The target is a head decoration protein from Lactobacillales, or possibly one domain of it. The site is a patch of β-strands and neighbouring loops, against which a 75-residue minibinder lays two helices.

Target sequence: MSEMRTFGATTQILAFVEPQVSVSVIVAAGDVQANAQGHKIIPAGTPVGGADNVLEEDGSKQVAVATDATARGVLLHDVDVTSGQGNGTMLIFGFVNLNRIPNVTIPDAVKTALDGKVTFLARN

Starting binder sequence: SDEGLTPVEREQKFFAGAMRRKIKFAREDGLVEAKLRLLDQMTEQFRDEGLLTDETARELFAEIDELWARYAAAQ

Modelled complex:
């Protein structure tokens, strides 16, 4: 049984831990810059999707940062892509608390693409 | 964006709208049992937490029940 952690709660991007739907994905590095420790990190809350993938036909769960209508979800946690890609979890149905992703901008095109699936709001 | 709403009332209006949009897209995208159960769970949780009024929750449950009926008929 895990202890309740105040800091853990402040890093959770979901407005509600449940209910939600998420899927495992492989996240491409894109143009992310390395941090002081030399790691390339795509932060939780970053919108992701596929530019030319049809998930069912390709069978691929590979995604990249998406700032337009190709967005299909958002990352639930930071993903280390230093090696060129990383394993992540993409939220595809649920509610995101914008107050917990201050370093991530959600473009309007992404909000439109995810309408009816992922809802963005500010909660305290 | 109604002027004069309390913070609670504004939040309730927001969640009502968000749930109606999720129900609309579930109807349009094709009915899946897991999603219908999730919509029921969200509505129940939000009512219990005060994010939906009892009246709104009743309306949303009725909409979701219609989707359940369509889902059952398609089986």
């Amino acid at each position: 049984m895990s202890e309740m952690r105040t800091f853990g709660a402040t890093t959770q991007i979901l407005a509600f831990v449940e209910p939600q739907v998420s899927v495992s994905v492989i996240v491409a590095a894109g143009d992310v810059q390395a941090n002081a420790q030399g790691h390339k990190i795509i932060p939780a809350g970053t919108p992701v999707g596929g530019a030319d993938n049809v998930l069912e036909e390709d069978g691929s769960k590979q995604v990249a940062v998406a700032t337009d209508a190709t967005a299909r979800g958002v990352l639930l946690h930071d993903v280390d892509v230093t090696s060129g890609q990383g394993n992540g979890t993409m939220l595809i149905f649920g509610f995101v608390n914008l107050n917990r992703i201050p370093n991530v901008t959600i473009p309007d095109a992404v909000k439109t693409a995810l309408d009816g699936k992922v809802t963005f709001l500010a909660r305290n | 964006s109604d002027e004069g709403l309390t913070p609670v009332e504004r939040e309730q209006k927001f969640f009502a709208g968000a749930m109606r949009r999720k129900i609309k897209f579930a109807r349009e995208d094709g009915l899946v049992e897991a999603k219908l159960r999730l919509l029921d769970q969200m509505t129940e949780q939000f009512r219990d937490e005060g994010l939906l009024t009892d009246e709104t929750a009743r309306e949303l449950f009725a909409e979701i029940d219609e989707l359940w009926a369509r889902y059952a008929a398609a089986q």

The target's strands contribute Val21, Ile92 to Phe95 and Val118 to Leu121, while its loops supply Phe16, Glu18 to Gln20 and Asp115 to Lys117. The structures and binding effects described here are all computed, and none has been measured. Each variant is made from, and compared with, the best design so far, called the template. Swaps are always in the binder.

## Variant 1: Lys22→Val

Lys22, in the first helix, lies against the target's Phe93, Phe95 and Gly116, and hydrogen-bonds to Thr119 and the backbone of Gly94 and Lys117. The Lys22→Val variant is predicted to bind far less strongly. No reliable bound structure emerges, plausibly because valine has neither the reach nor the amino group to make those bonds.

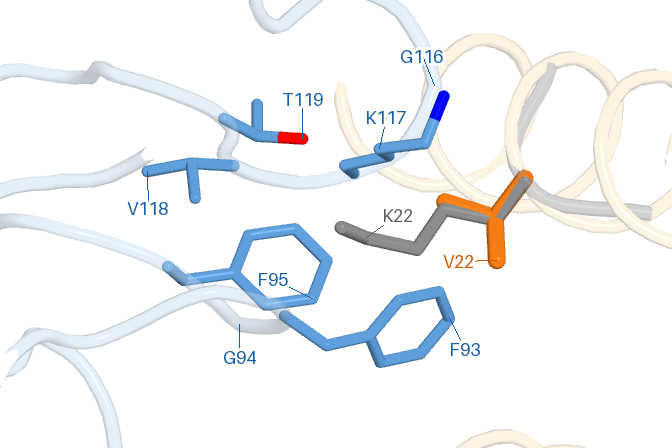
Lys22→Val overlaid on the earlier design's pose near target Phe93, Gly94, Phe95 and Thr119, with the old side chain gray, the new one orange and target residues blue. Throughout, dashed lines are the polar contacts of just the one model drawn; the text follows the consensus of the predictions, so the two can differ.

## Variant 2: Arg21→Lys

Arg21, also in the first helix, forms a salt bridge with the target's Asp115. Put simply, Arg21→Lys is predicted to leave the binder sticking about as tightly as before. Lysine keeps the bridge and rests against Asp115, suggesting that either positive side chain serves. The template retains arginine.

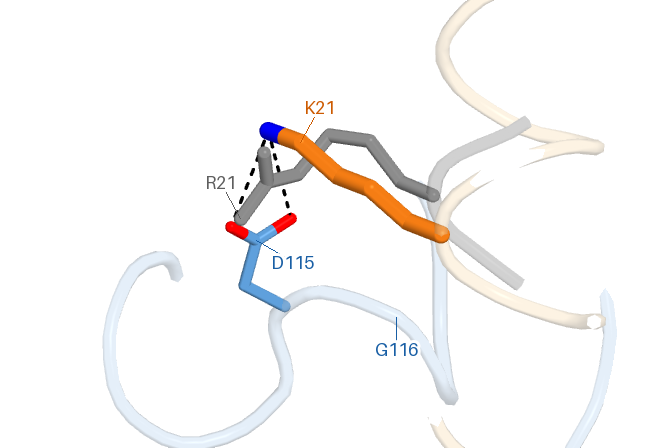
Arg21→Lys beside target Asp115 and Gly116.

## Variant 3: Phe46→Val

Phe46, in the second helix, contacts the target's Phe16 and Phe95. Relative to the template, Phe46→Val is expected to be very detrimental to binding. The binder can no longer be placed with confidence; valine is presumably too short to fill the space by these rings.

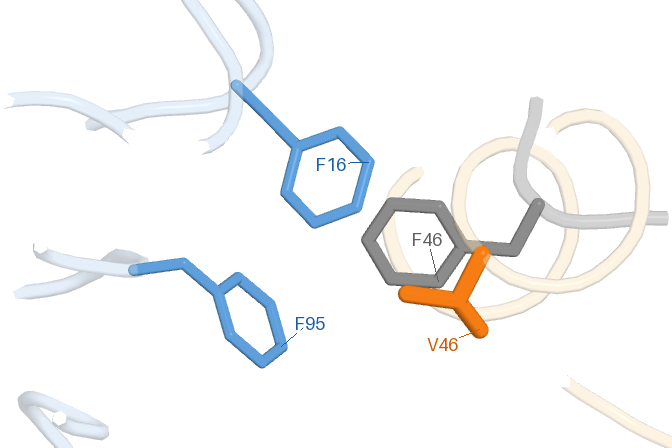
Phe46→Val with target Phe16 and Phe95.

## Variant 4: Met19→Ile

Met19, in the first helix, only grazes the target's Phe95. The Met19→Ile variant is predicted to bind much less strongly. Its placement is uncertain, and so slight a contact does not explain the loss. A β-branched side chain may disturb the binder's own packing.

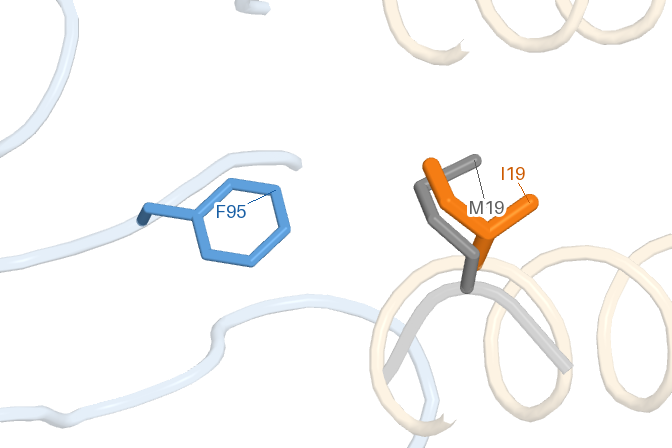
Met19→Ile overlaid on the earlier design's pose near target Phe95.

## Variant 5: Lys35→Phe

Lys35, in the second helix, rests on the target's Phe93. In the prediction, Lys35→Phe makes the binder stick more tightly. The ring keeps that contact and adds the target's Val21 and Ile92, a nonpolar patch that probably suits it better than a charged side chain. This variant becomes the template.

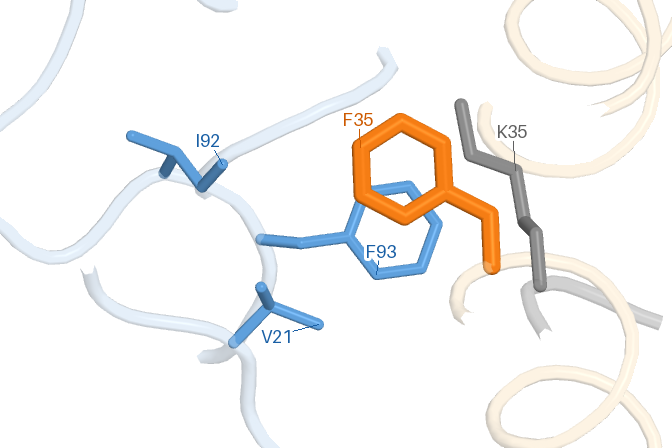
Lys35→Phe among target Val21, Ile92 and Phe93.

## Variant 6: Phe14→Ile

Phe14, in the first helix, covers the target's Thr119 and Leu121. Phe14→Ile is predicted to be detrimental to binding. Isoleucine makes no lasting contact with the target, although the binder's Arg21 now leans on Asp115. Hydrophobicity apparently does not suffice without the ring's reach, and Phe14 stays.

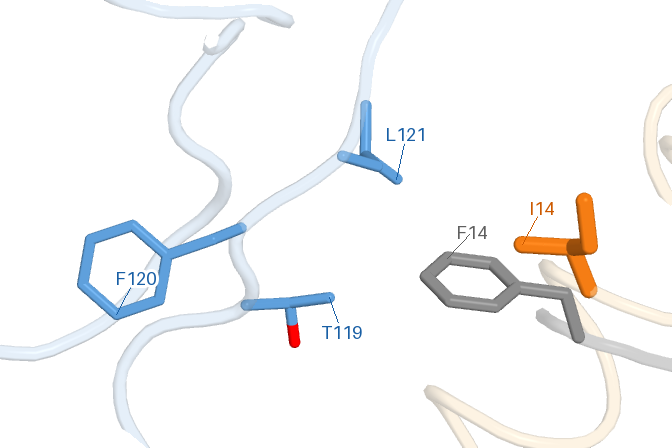
Phe14→Ile near target Thr119, Phe120 and Leu121.

## Variant 7: Lys22→Asp and Phe35→Leu

Lys22 hydrogen-bonds to the target's Gly94, Lys117 and Thr119, while Phe35 covers its Val21, Ile92 and Phe93. This double variant is computed to bind far less strongly. It yields no trustworthy complex. Aspartate cannot donate lysine's hydrogen bonds, which could account for the result, but the effect of leucine cannot be separated out.

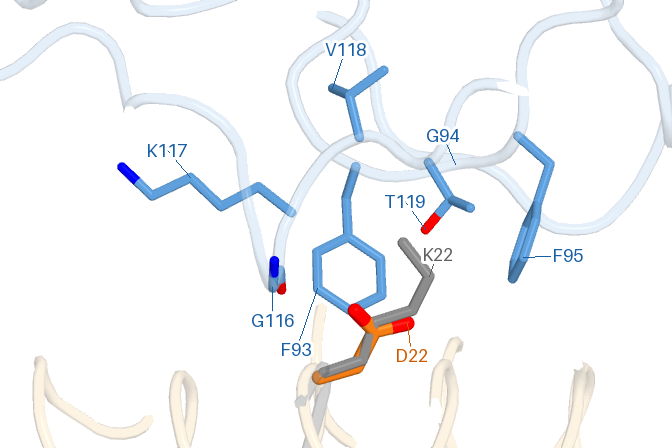
Lys22→Asp, one of the paired swaps, near target Gly94, Lys117 and Thr119.

## Variant 8: Phe15→Leu

Phe15, in the first helix, sits against the target's Phe16, Phe95 and Leu121. With Phe15→Leu, the binder is expected to stick about as tightly as before. Leucine keeps both aromatic partners but misses Leu121, and the binder's Ala18, Phe25 and Phe35 lose touch with Phe95, Phe93 and Ile92, respectively. Nonpolar contact with both rings may be what matters most. The template keeps Phe15.

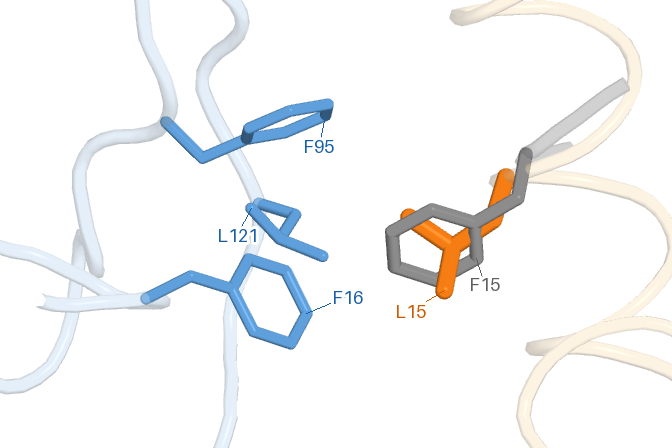
Phe15→Leu with target Phe16, Phe95 and Leu121.

## Variant 9: Lys22→Gly

This swap removes the side chain that runs past the target's Phe93 and Phe95 to bond with Gly94, Lys117 and Thr119. Lys22→Gly is modelled as highly detrimental to binding. No dependable binding mode is found. Glycine offers neither the packing nor the bonds, and may also loosen the helix.

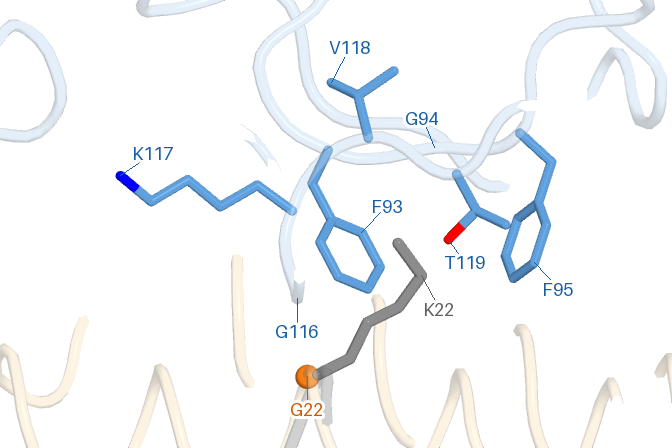
Lys22→Gly near target Phe93, Gly94, Phe95, Lys117 and Thr119.

## Variant 10: Leu51→Phe

Leu51, in a binder loop, touches the target's Phe16. The Leu51→Phe variant is expected to bind less strongly. Phenylalanine meets the same residue and gains no other partner, so the contacts leave the decline unexplained; the ring may simply fit less comfortably.

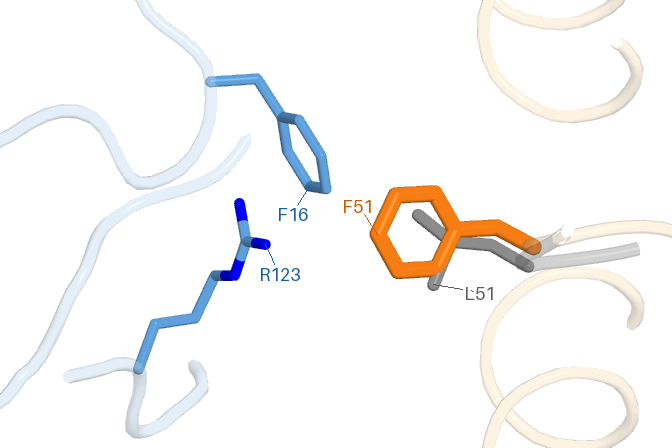
Leu51→Phe near target Phe16 and Arg123.

## Variant 11: Ala34→Gln

Ala34, in the second helix, just brushes the target's Met4. Put simply, Ala34→Gln is predicted to make the binder stick more tightly. Glutamine reaches the target's Val21, and the binder's Phe35 picks up target Leu55. The longer side chain seems to extend the edge of the interface, and it joins Phe35 in the template.

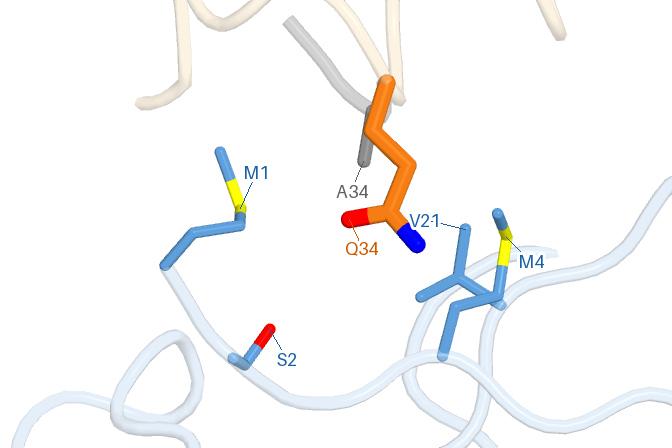
Ala34→Gln near target Met4 and Val21.

## Variant 12: Val32→Asn

Val32, in a binder loop, has only marginal contact with the target's Leu55. Val32→Asn is expected to be detrimental to binding. Asparagine finds no steady partner, and the binder's Phe35 and Leu38 lose target Leu55 and Gln20, though its Gln45 gains a hydrogen bond to the backbone of target Glu18. Valine may help position the neighbouring helix.

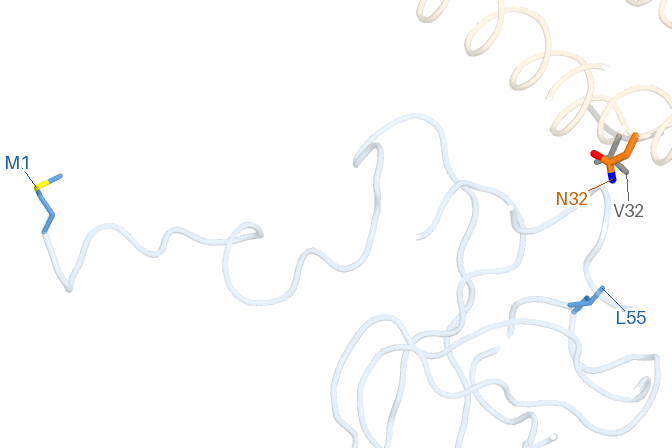
Val32→Asn near target Met1 and Leu55.

## Variant 13: Phe15→Val

Phe15 spans the target's Phe16, Phe95 and Leu121. The Phe15→Val variant is predicted to bind much less strongly. Valine holds none of them, and the binder's Phe25 leaves Phe93, although its Gln45 bonds to the target's Glu18 backbone. Unlike leucine, valine appears too short to reach the aromatic pair.

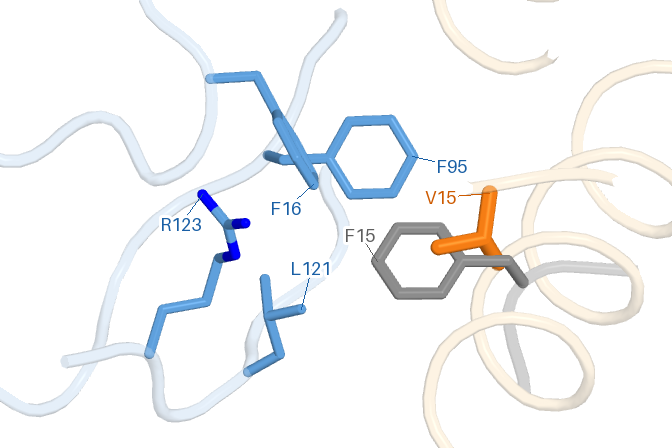
Phe15→Val with target Phe16, Phe95 and Leu121.

## Variant 14: Phe15→Trp and Val32→Tyr

Phe15 nestles against the target's Phe16, Phe95 and Leu121, whereas Val32 scarcely meets its Leu55. Together, the swaps are expected to make the binder stick far less tightly. The complex is not confidently modelled. Either larger ring could crowd its surroundings, so neither can be blamed alone.

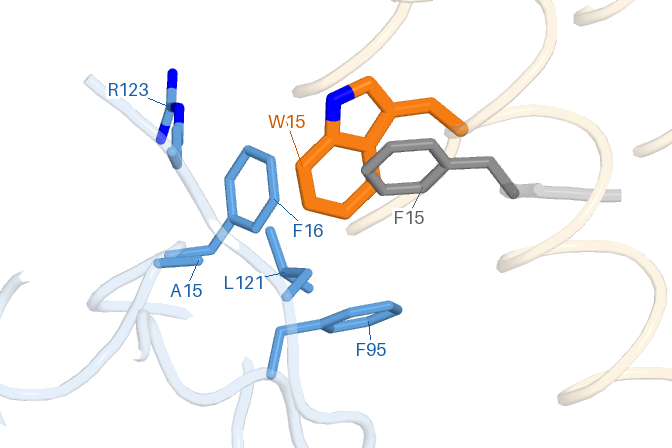
Phe15→Trp, one of the paired swaps, near target Phe16, Phe95 and Leu121.

## Variant 15: Lys22→Val and Gln41→Glu

Lys22 bonds to the target's Gly94, Lys117 and Thr119, and Gln41, in the second helix, lies on its Pro19. The pair of swaps is predicted to be very detrimental to binding. No convincing pose results. Lys22→Val alone did the same on an earlier template, so glutamate evidently offers no rescue, and its own effect is unknown.

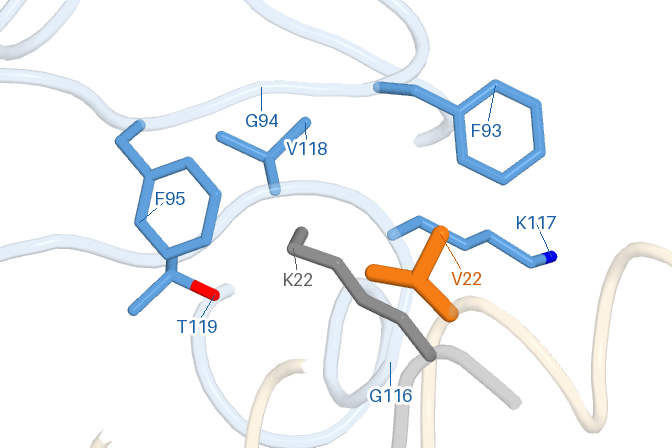
Lys22→Val, one of the paired swaps, near target Gly94, Lys117 and Thr119.

## Variant 16: Phe14→Tyr

Phe14 lies across the target's Thr119 and Leu121. The Phe14→Tyr variant is computed to bind far less strongly. Tyrosine keeps Leu121 but not Thr119, and the binder's Phe35 loses target Leu55. The added hydroxyl may be hard to accommodate and shift the ring, though the contacts only partly explain so large a drop.

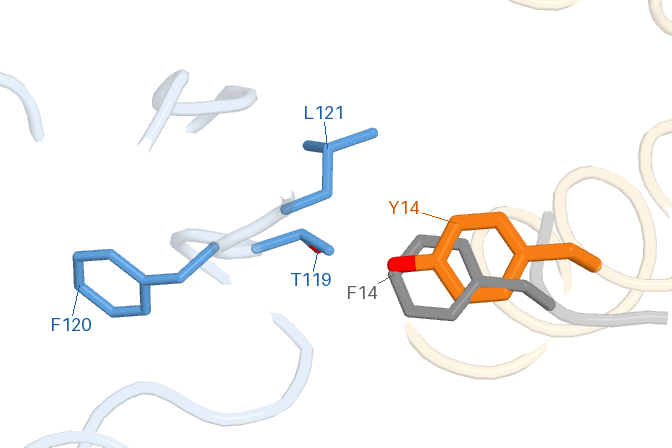
Phe14→Tyr near target Thr119, Phe120 and Leu121.

## Variant 17: Leu38→Ala

Leu38, in the second helix, contacts the target's Pro19, Gln20, Val21 and Phe93. By prediction, Leu38→Ala makes the binder stick more tightly. Alanine keeps only Phe93; the binder's Val32 settles on target Leu55, and its Gln45 replaces Gln41 against Pro19. Lost contacts do not explain a gain, but less bulk may let the helix seat better. Ala38 is carried into the template.

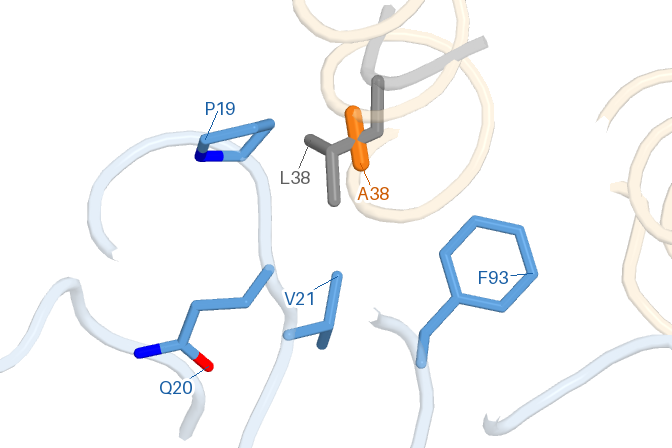
Leu38→Ala with target Pro19, Gln20, Val21 and Phe93.

## Variant 18: Phe15→Lys

Phe15 still meets the target's Phe16, Phe95 and Leu121. Phe15→Lys is expected to be highly detrimental to binding. Lysine retains only Phe16, and the binder's Val32 and Gln45 lose target Leu55 and Pro19. It has the length that valine lacks, but its charge presumably suits this nonpolar hollow poorly.

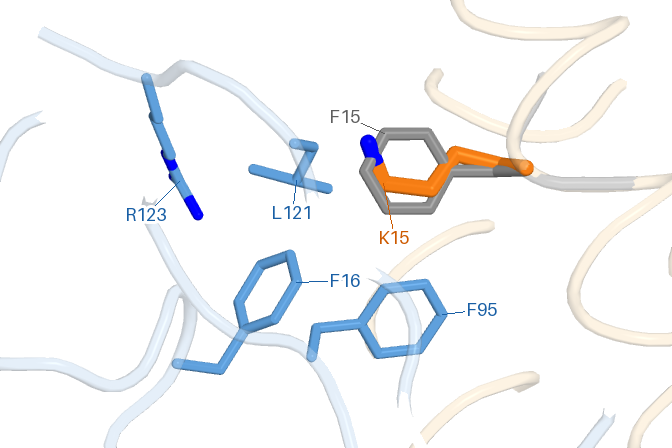
Phe15→Lys with target Phe16, Phe95 and Leu121.

## Variant 19: Ala26→Val and Met42→Trp

Ala26, in the first helix, has no consistent target contact, while Met42, in the second, rests on the target's Pro19, Phe93 and Phe95. This double variant is predicted to bind more strongly. Valine reaches Phe93, and tryptophan adds Gly94 to methionine's partners. The binder's Ala38 and Gln41 gain Pro19, while its Ala18, Val32 and Gln45 lose Phe95, Leu55 and Pro19, respectively. Fuller coverage around Phe93 may explain the gain, though neither swap can be credited alone. Both are kept.

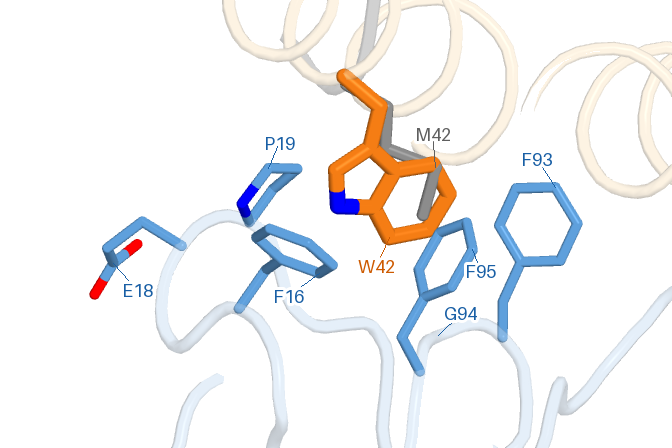
Met42→Trp, one of the paired swaps, near target Pro19, Phe93, Gly94 and Phe95.

## What the predictions favor

The best design is variant 19, which carries Ala26→Val, Ala34→Gln, Lys35→Phe, Leu38→Ala and Met42→Trp. Its interface is confidently modelled, and it is predicted to bind far more strongly than the starting design.

Final binder sequence: SDEGLTPVEREQKFFAGAMRRKIKFVREDGLVEQFLRALDQWTEQFRDEGLLTDETARELFAEIDELWARYAAAQ

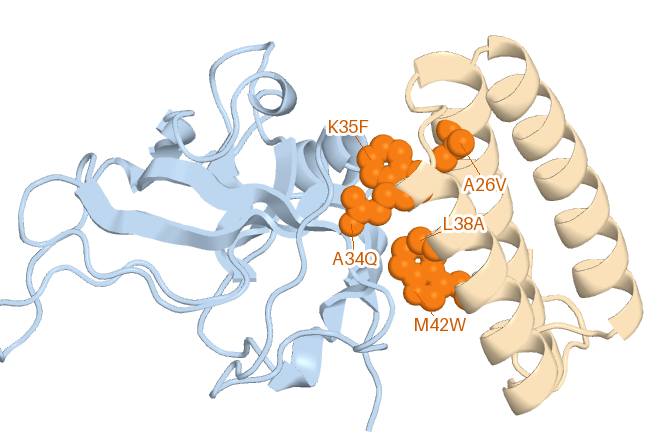
The final complex, with the target pale blue, the binder pale orange and side chains that differ from the start shown as orange spheres.

The predictions favor a binder that covers the target's Phe16, Phe93 and Phe95 with nonpolar side chains while Lys22 reaches past them to hydrogen-bond with Gly94, Lys117 and Thr119. Phenylalanine is preferred at binder position 14, over Thr119 and Leu121; at 46, against Phe16 and Phe95; and at 35, by Val21, Ile92 and Phe93. Position 15 takes phenylalanine or leucine, and position 21 takes either arginine or lysine opposite Asp115. Glutamine at 34, a small residue at 38, and Val26 together with Trp42 complete the favored surface.

The predictions argue against replacing Lys22, shortening Phe15 or Phe46 to valine, placing a charge at 15, putting isoleucine or tyrosine at 14, and enlarging Leu51 to phenylalanine. Met19 and Val32 are also best left in place, despite how little they touch the target.